Q: The target is an ArsR family transcriptional regulator from Desulfurococcaceae: MVEDLLKSTEGLENVMADVLRVLYVCMGSLWLSELISEYRVFVEALGGVPASEDDVRRAIDKLSEMGLVSVREGIRATMSQEGEKTYLVSLKLSSQQLSLLRNDLKISKYRDLWRYYLKTT

The starting nanobody, numbered sequentially along its chain: QVQLQESGGGLVQAGGSLRLSCAASGSIDSILASGWYRQAPGKEREFVAGIPGRSMTEYADSVKGRFTISRDNDTVYLQMNSLKPEDTAVYYCAAIFLTSGGTPTINVYWGQGTQVTVSS

This is the structural model for those sequences.
């Protein structure tokens, strides 16, 4: 249940919750490499220690098994001539579940933090 | 190392529009946020608009509703509508990243700036 994941503070459930938060903040979809990078930024900016890349991948797999994200193989356009083969990870949440993320306190703190950094630079 | 190049500045009549561009090159994968700042003669540089991540946007109150920041891979844009003489300044793009280590610190690369002049 998304509500229970968003309450977690440790373990795989917390990694799963933070993956959902990152996807939400980033307009619902990210290529896998971008998701891993944005996840690390999200956790570090909030003062935490990011889980390993392997743990993030396990969290994504579990979210997919629960039907909360989709994972699609694709070729991402890059500045290189041949592109990059990877996976697109997308939120698969109902409007009610999306409203839980819209009101999420961790997301609000992340936005306030960047507001502060941008204005004091 | 990151290099930033602004373009799109110029002279425009009040009420007009300009679109600024900031092209980034080099080690751009480490950039966490991008932004636009401006400095008018005799004043301190001030925040205009920022785009941390890919979809979050932040604006100074003085430009809300008139300016729109957006991003396309390695290029950040500032669409400036309903321009006023008070918007006259040198506009700088900024690339923002965190240094690794125990305590994260903010680091900023700056562009050279592009002049925007709004005549009354």
């Amino acid at each position: 249940m998304v509500e229970d994941l968003l309450k977690s503070t440790e373990g795989l459930e917390n990694v799963m919750a933070d993956v959902l938060r990152v996807l939400y903040v980033c307009m619902g979809s990210l290529w896998l490499s971008e998701l891993i990078s944005e996840y690390r930024v999200f956790v570090e900016a909030l003062g935490g220690v990011p889980a390993s890349e392997d743990d993030v991948r396990r969290a994504i797999d579990k979210l997919s098994e629960m039907g909360l994200v989709s994972v699609r193989e694709g070729i991402r356009a890059t500045m290189s001539q041949e592109g990059e083969k990877t996976y697109l990870v997308s939120l698969k949440l109902s409007s009610q579940q999306l409203s839980l993320l819209r009101n999420d306190l961790k997301i609000s703190k992340y936005r306030d933090l960047w507001r502060y950094y941008l204005k004091t630079t | 190392q990151v290099q930033l190049q602004e373009s799109g500045g110029g002279l425009v009549q009040a009420g007009g529009s300009l679109r600024l561009s900031c092209a980034a090159s080099g080690s751009i994968d480490s950039i966490l946020a991008s932004g636009w700042y401006r400095q008018a003669p005799g004043k301190e540089r001030e925040f205009v608009a920022g785009i941390p991540g890919r979809s979050m946007t932040e604006y100074a109150d003085s430009v809300k509703g008139r300016f729109t920041i957006s991003r396309d891979n390695d290029t950040v844009y500032l669409q400036m509508n309903s321009l006023k003489p008070e918007d006259t300044a040198v506009y700088y793009c900024a690339a923002i990243f965190l240094t690794s280590g125990g305590t994260p610190t903010i680091n900023v690369y700056w562009g050279q700036g592009t002049q925007v002049t709004v005549s009354s």

A: All structures and binding outcomes here are computed predictions, not measurements.

Q: The first candidate is S55G in CDR2. The binder's Ser55 hydrogen-bonds to the backbone of target Val25 and rests against Met27. What happens?

A: It comes out ahead of the starting design in the prediction and becomes the current lead. Gly55 only grazes target Val25, Cys26 and Met27, so contacts don't explain the gain; added loop flexibility might.

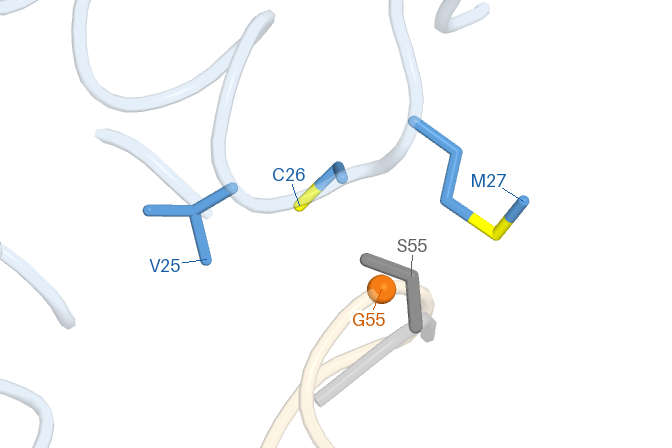
S55G beside target Val25, Cys26 and Met27, with the old side chain gray, the new one orange and target residues blue. Each close-up shows one of several predicted models, with close polar atoms joined by dashes; some don't hold up in repeat predictions, and the text doesn't count them.

Q: Next come S30N in CDR1, with P52N and G55S in CDR2. Ser30 has no steady partner, Pro52 lies against target Trp114 and Leu118, and Gly55 makes only glancing contact.

A: Predicted binding is greatly improved, and all three carry forward in the current lead. Asn30 hydrogen-bonds to target Glu44, Asn52 to Glu38 while touching Trp114, and the restored Ser55 to the Cys26 backbone. The binder's Leu32 also gains a backbone hydrogen bond with target Trp114. Amide donors plausibly suit these glutamates, though no single substitution can take the credit.

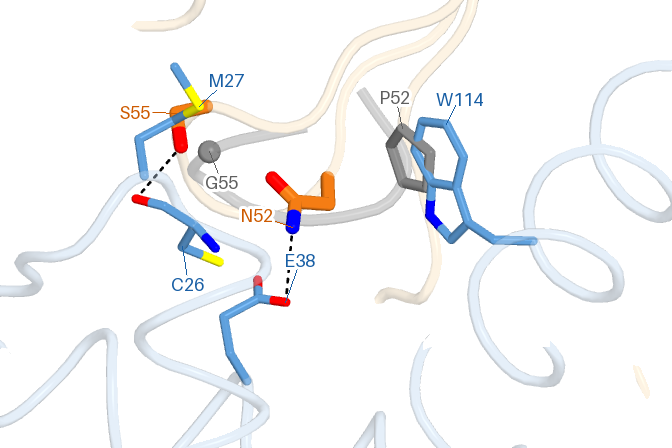
P52N and G55S near target Cys26, Met27, Glu38 and Trp114, with the old binder overlaid on the new pose.

Q: What about N30G, A33N and I106Q? Asn30 bonds to target Glu44, Ala33 in CDR1 touches Trp114 and Leu118, and Ile106 in CDR3 touches Tyr117.

A: This candidate scores far below the current lead, with no reliable pose. Putting polar amides against hydrophobic surfaces may be costly, but the three effects cannot be separated.

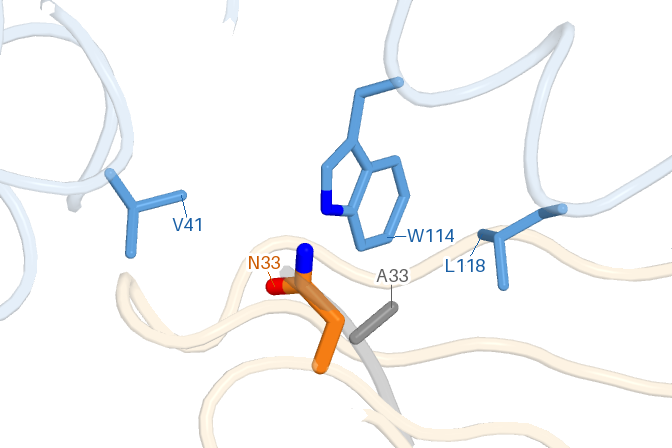
A33N placed on the earlier pose, near target Val41, Trp114 and Leu118.

Q: Consider N30R, R54N and T57N. Asn30 bonds to target Glu44. In CDR2, Arg54 touches target Leu30 and forms a salt bridge with Glu34, while Thr57 brushes Trp114.

A: Predicted binding is sharply reduced, and the binder's placement is uncertain. Asparagine at 54 has neither arginine's charge nor its reach toward target Glu34, which could contribute.

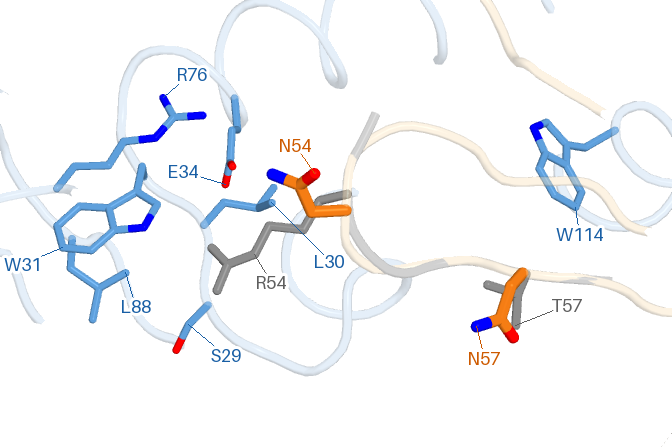
R54N and T57N placed on the earlier pose, near target Leu30, Glu34 and Trp114.

Q: How do G53R and M56A in CDR2 fare with S100T in CDR3? Gly53's backbone bonds to target Glu38, Met56 contacts Val25, Tyr110 and Trp114, and Ser100 skims Glu44.

A: They come out behind in the prediction. Arg53 forms a salt bridge with target Glu38 and touches Val41, and Thr100 meets Glu44, but Ala56 keeps only Trp114. The lost hydrophobic packing may outweigh the new charge pair.

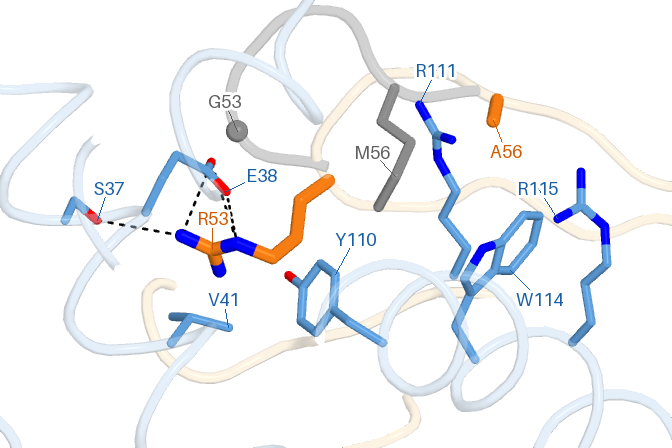
G53R and M56A near target Glu38, Val41, Tyr110 and Trp114.

Q: Take N30G, G50N and S100R. Asn30 bonds to target Glu44, Gly50 in CDR2 lightly touches Trp114 and Leu118, and Ser100 skims Glu44.

A: The candidate falls far behind in the prediction. Gly30 has no steady contact, Asn50 presses on target Trp114, and Arg100 pairs with Glu44 but approaches the like-charged Arg40. The pose shifts, and the binder's Leu32 leaves target Trp114 and Tyr117. Crowding and repulsion are both possible causes.

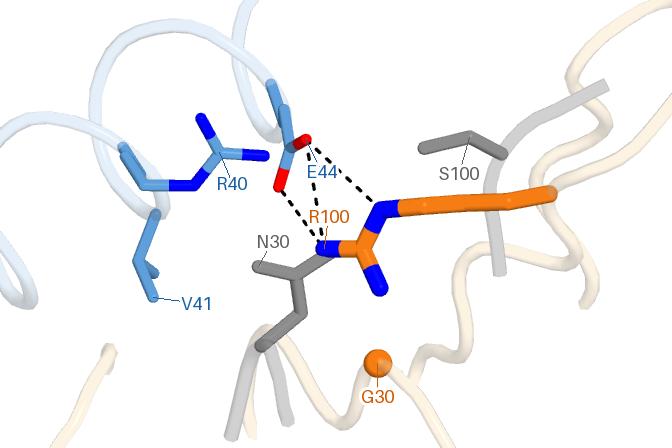
S100R and N30G near target Arg40, Val41 and Glu44.

Q: And L32M with N52T? Leu32 in CDR1 sits against target Val41, Trp114 and Tyr117, with its backbone bonded to Trp114. Asn52 bonds to target Glu38 and touches Trp114.

A: Predicted binding drops steeply, and the binder moves. Met32 contacts target Val41, Tyr110 and Trp114 without the backbone bond, and Thr52 keeps only Trp114. The binder's Gly53 also loses target Glu38, so the shorter, branched threonine may be unsettling CDR2.

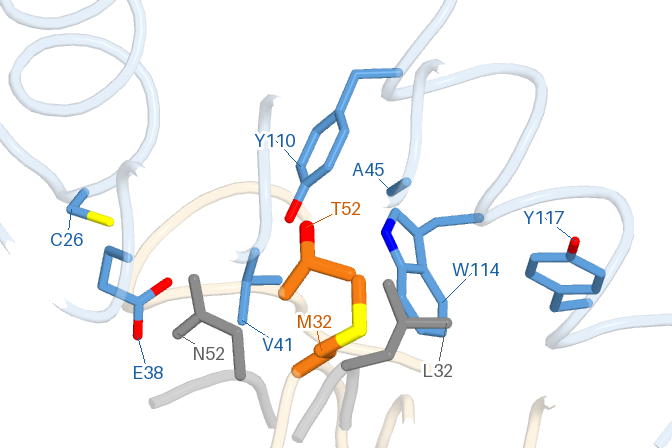
L32M and N52T near target Glu38, Val41, Tyr110, Trp114 and Tyr117.

Q: What does A33V do alone? Ala33 nestles against target Trp114 and Leu118.

A: It scores below the current lead. Val33 touches the same pair, but the neighboring binder Leu32 loses target Val41 and its backbone bond to Trp114. The space seems too tight for two extra methyl groups.

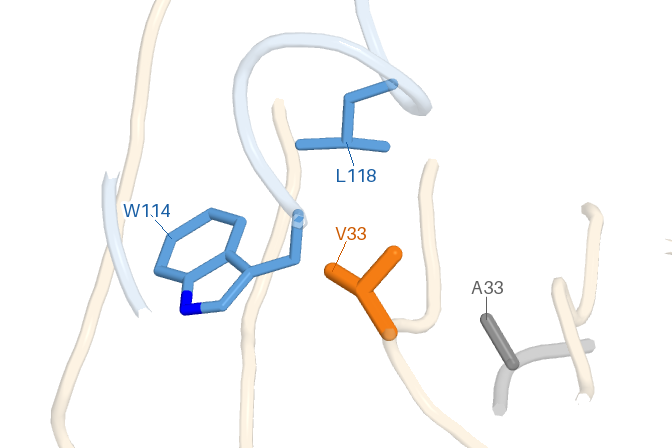
A33V beside target Trp114 and Leu118.

Q: Now N52Y with V108Q. Asn52 contacts target Glu38 and Trp114, and Val108 in CDR3 rests on Thr121.

A: Predicted binding is much reduced, and no dependable pose emerges. A tyrosine ring may not fit between target Glu38 and Trp114, and glutamine may be a poor replacement for valine's nonpolar contact.

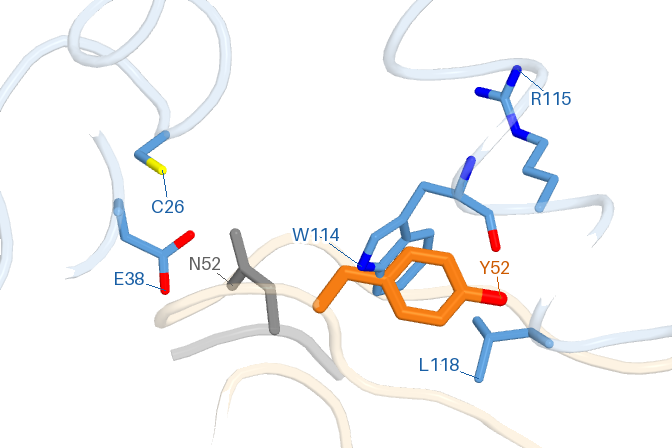
N52Y placed on the earlier pose, near target Cys26, Glu38 and Trp114.

Q: What about A33L, again replacing the alanine against target Trp114 and Leu118?

A: It comes out far behind in the prediction. Leu33 keeps both partners, but the binder's Leu32 loses its bond to target Trp114, and Asn52 its bond to Glu38. With valine unfavorable and leucine more so, size appears to be the limit here.

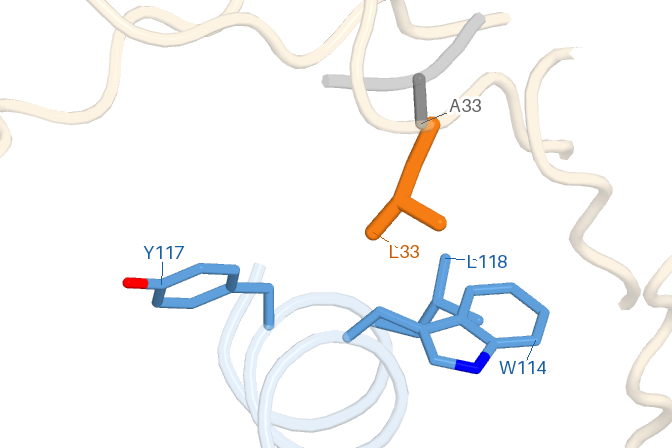
A33L beside target Trp114, Tyr117 and Leu118.

Q: The next candidate pairs T57V with L98Y. Thr57 brushes target Trp114, and Leu98 in CDR3 lies on Glu44 and Ala45.

A: Predicted binding is reduced. Val57 stays peripheral, and Tyr98 retains only target Ala45. The binder's Asn30 and Asn52 lose their bonds to target glutamates. Perhaps the rigid ring fits this helix surface less well than leucine.

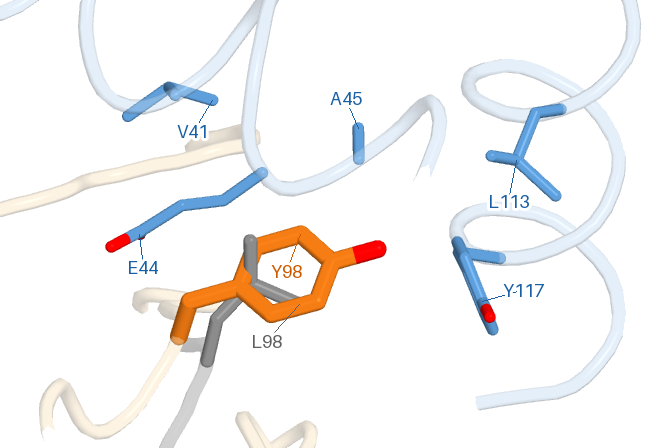
L98Y near target Val41, Glu44, Ala45 and Tyr117.

Q: How about L32M with I106Y? Leu32 contacts target Val41, Trp114 and Tyr117, and Ile106 also leans on Tyr117.

A: This pair scores below the current lead. Both new residues keep their predecessors' contacts, including the backbone bond at 32, yet the binder's Asn52 and Gly53 lose their bonds to target Glu38. The altered shapes may nudge CDR2 away, though the link is unclear.

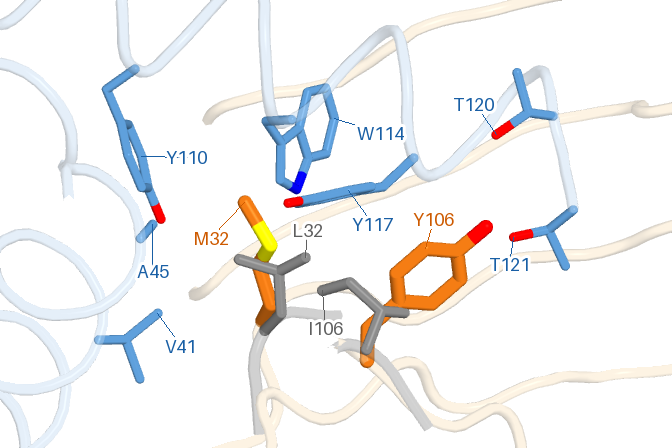
L32M and I106Y near target Val41, Trp114 and Tyr117.

Q: Consider G50F and R54Q. Gly50 lightly touches target Trp114 and Leu118, while Arg54 contacts Leu30 and pairs with Glu34.

A: The prediction puts this far behind, without a trustworthy pose. Phenylalanine adds bulk where there may be little room, and neutral glutamine cannot form the salt bridge. Either could be responsible.

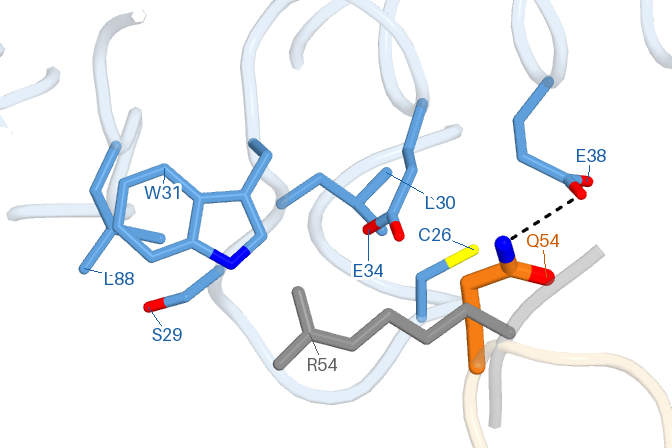
R54Q near target Leu30, Glu34 and Glu38.

Q: What follows from I96L and L98D in CDR3? Ile96 meets target Leu118 and Thr121, and Leu98 meets Glu44 and Ala45.

A: Predicted binding falls heavily, and the pose is unresolved. Aspartate would put a negative charge beside target Glu44, a likelier problem than the conservative change at 96, though neither is isolated.

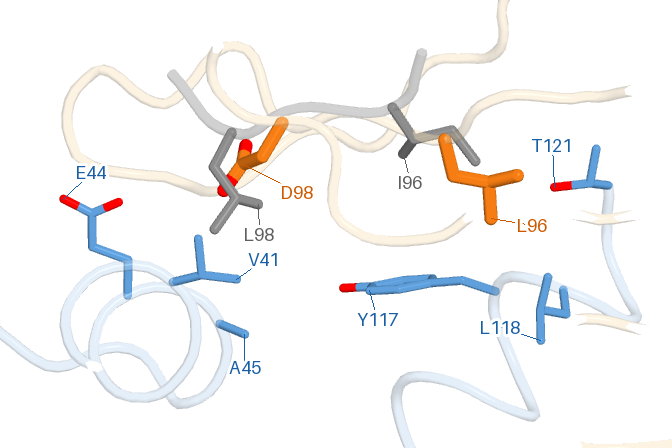
I96L and L98D near target Glu44, Ala45, Leu118 and Thr121.

Q: And I96W alone, replacing the isoleucine on target Leu118 and Thr121?

A: It scores well below the current lead. Trp96 keeps both contacts and adds target Tyr117, but the binder's Leu32 loses target Val41 and its bond to Trp114. The large ring probably gains its own packing at CDR1's expense.

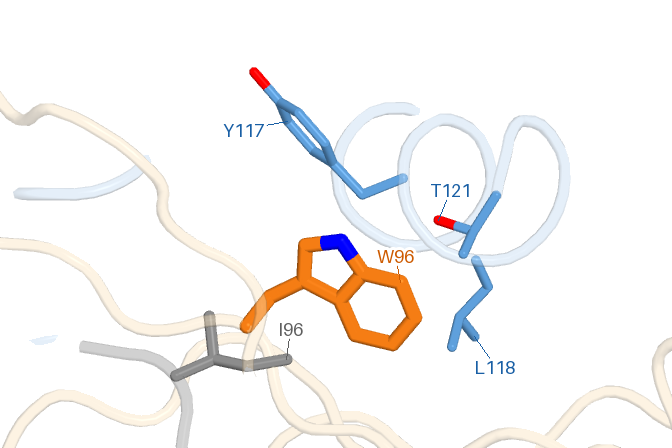
I96W beside target Tyr117, Leu118 and Thr121.

Q: Next are I51M and E58R in CDR2. Ile51 grazes target Trp114. Glu58 touches Trp114 and forms salt bridges with target Arg115 and Lys119.

A: Predicted binding is greatly reduced, with no convincing placement. The charge reversal is the natural suspect, since arginine would face two positive side chains.

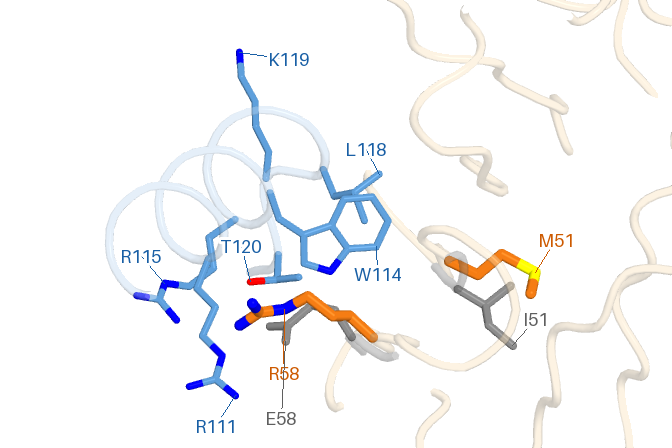
E58R and I51M near target Trp114, Arg115 and Lys119.

Q: What about I51M with N107Y? Ile51 grazes target Trp114, and Asn107 in CDR3 has no steady target contact.

A: This comes out ahead in the prediction, and both substitutions join the current lead. Met51 still only grazes target Trp114, and Tyr107 has no steady partner. The binder's Pro104 now touches target Gly47 and makes a backbone hydrogen bond with Tyr117, while its Asn30, Asn52 and Ser55 lose their hydrogen bonds. The benefit may be indirect, through loop shape, and cannot be assigned to either substitution. It does strengthen the suspicion against E58R.

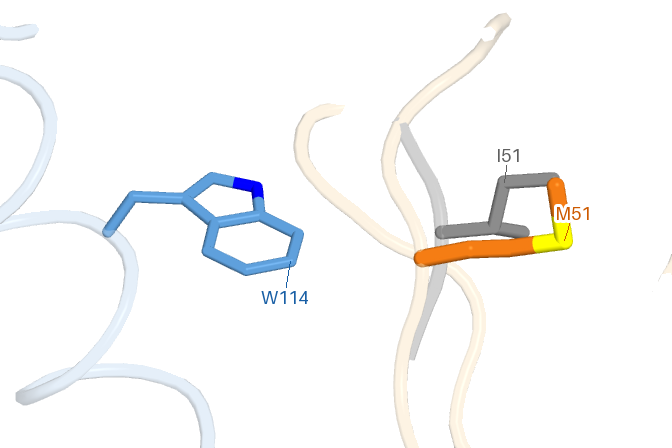
I51M beside target Trp114.

Q: How do G50M, T57I and E58D fare? Gly50 skims target Trp114 and Leu118, Thr57 brushes Trp114, and Glu58 pairs with Arg115 and Lys119.

A: They score far below the current lead and yield no reliable pose. Aspartate keeps the charge but may not reach its partners, while methionine may crowd position 50. The causes remain entangled.

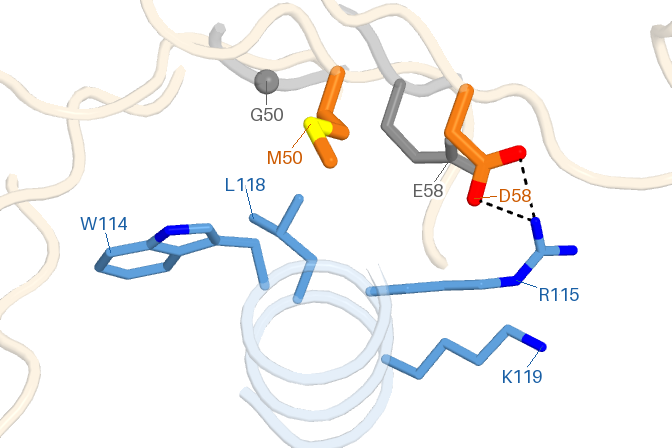
E58D and G50M near target Trp114, Arg115, Leu118 and Lys119.

Q: Which design is best overall?

A: The one carrying S30N, I51M, P52N and N107Y, with position 55 back at serine. Its predicted binding is far better than the starting design's, and its modelled interface is moderately confident.

Its sequence is: QVQLQESGGGLVQAGGSLRLSCAASGSIDNILASGWYRQAPGKEREFVAGMNGRSMTEYADSVKGRFTISRDNDTVYLQMNSLKPEDTAVYYCAAIFLTSGGTPTIYVYWGQGTQVTVSS

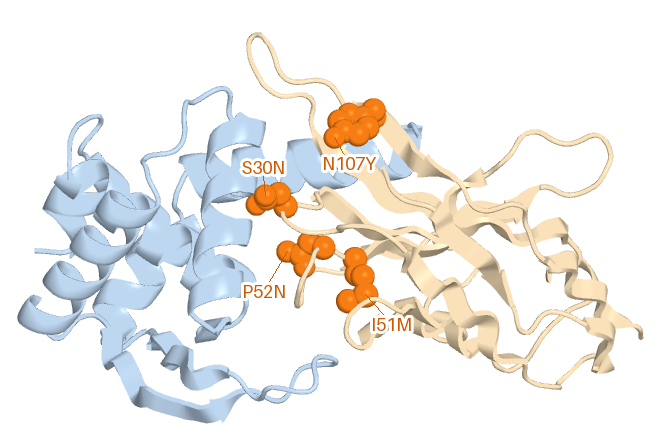
The final complex, with the target pale blue, the binder pale orange and side chains that differ from the start as orange spheres.

Q: What does this target want from a binder?

A: The predictions favor close hydrophobic packing along the target helix bearing Trp114, Tyr117 and Leu118. The binder's Leu32, Ala33, Met56 and Ile106 provide it, together with Phe47 and Tyr37 from the framework, the latter bonding to the target's Leu118 backbone. Binder Ile96, Val108 and Trp110 gather around target Thr121, while Leu98 covers target Glu44, Ala45 and Tyr117.

They also favor matched charges: binder Arg54 against target Glu34, and binder Glu58 against target Arg115 and Lys119. Backbone hydrogen bonds run from binder Leu32, Gly53 and Pro104 to target Trp114, Glu38 and Tyr117, respectively. Asparagines at binder positions 30 and 52 accompany the largest predicted gain, although the best design does without their hydrogen bonds.

The clearest thing to avoid is extra bulk at binder positions 33 and 96, where single substitutions reduce predicted binding. Combined substitutions also argue, less firmly, against replacing Gly50, neutralizing Arg54, reversing or shortening Glu58, or placing an acid at 98. Throughout, the predictions favor side chains that fit without displacing their neighbors.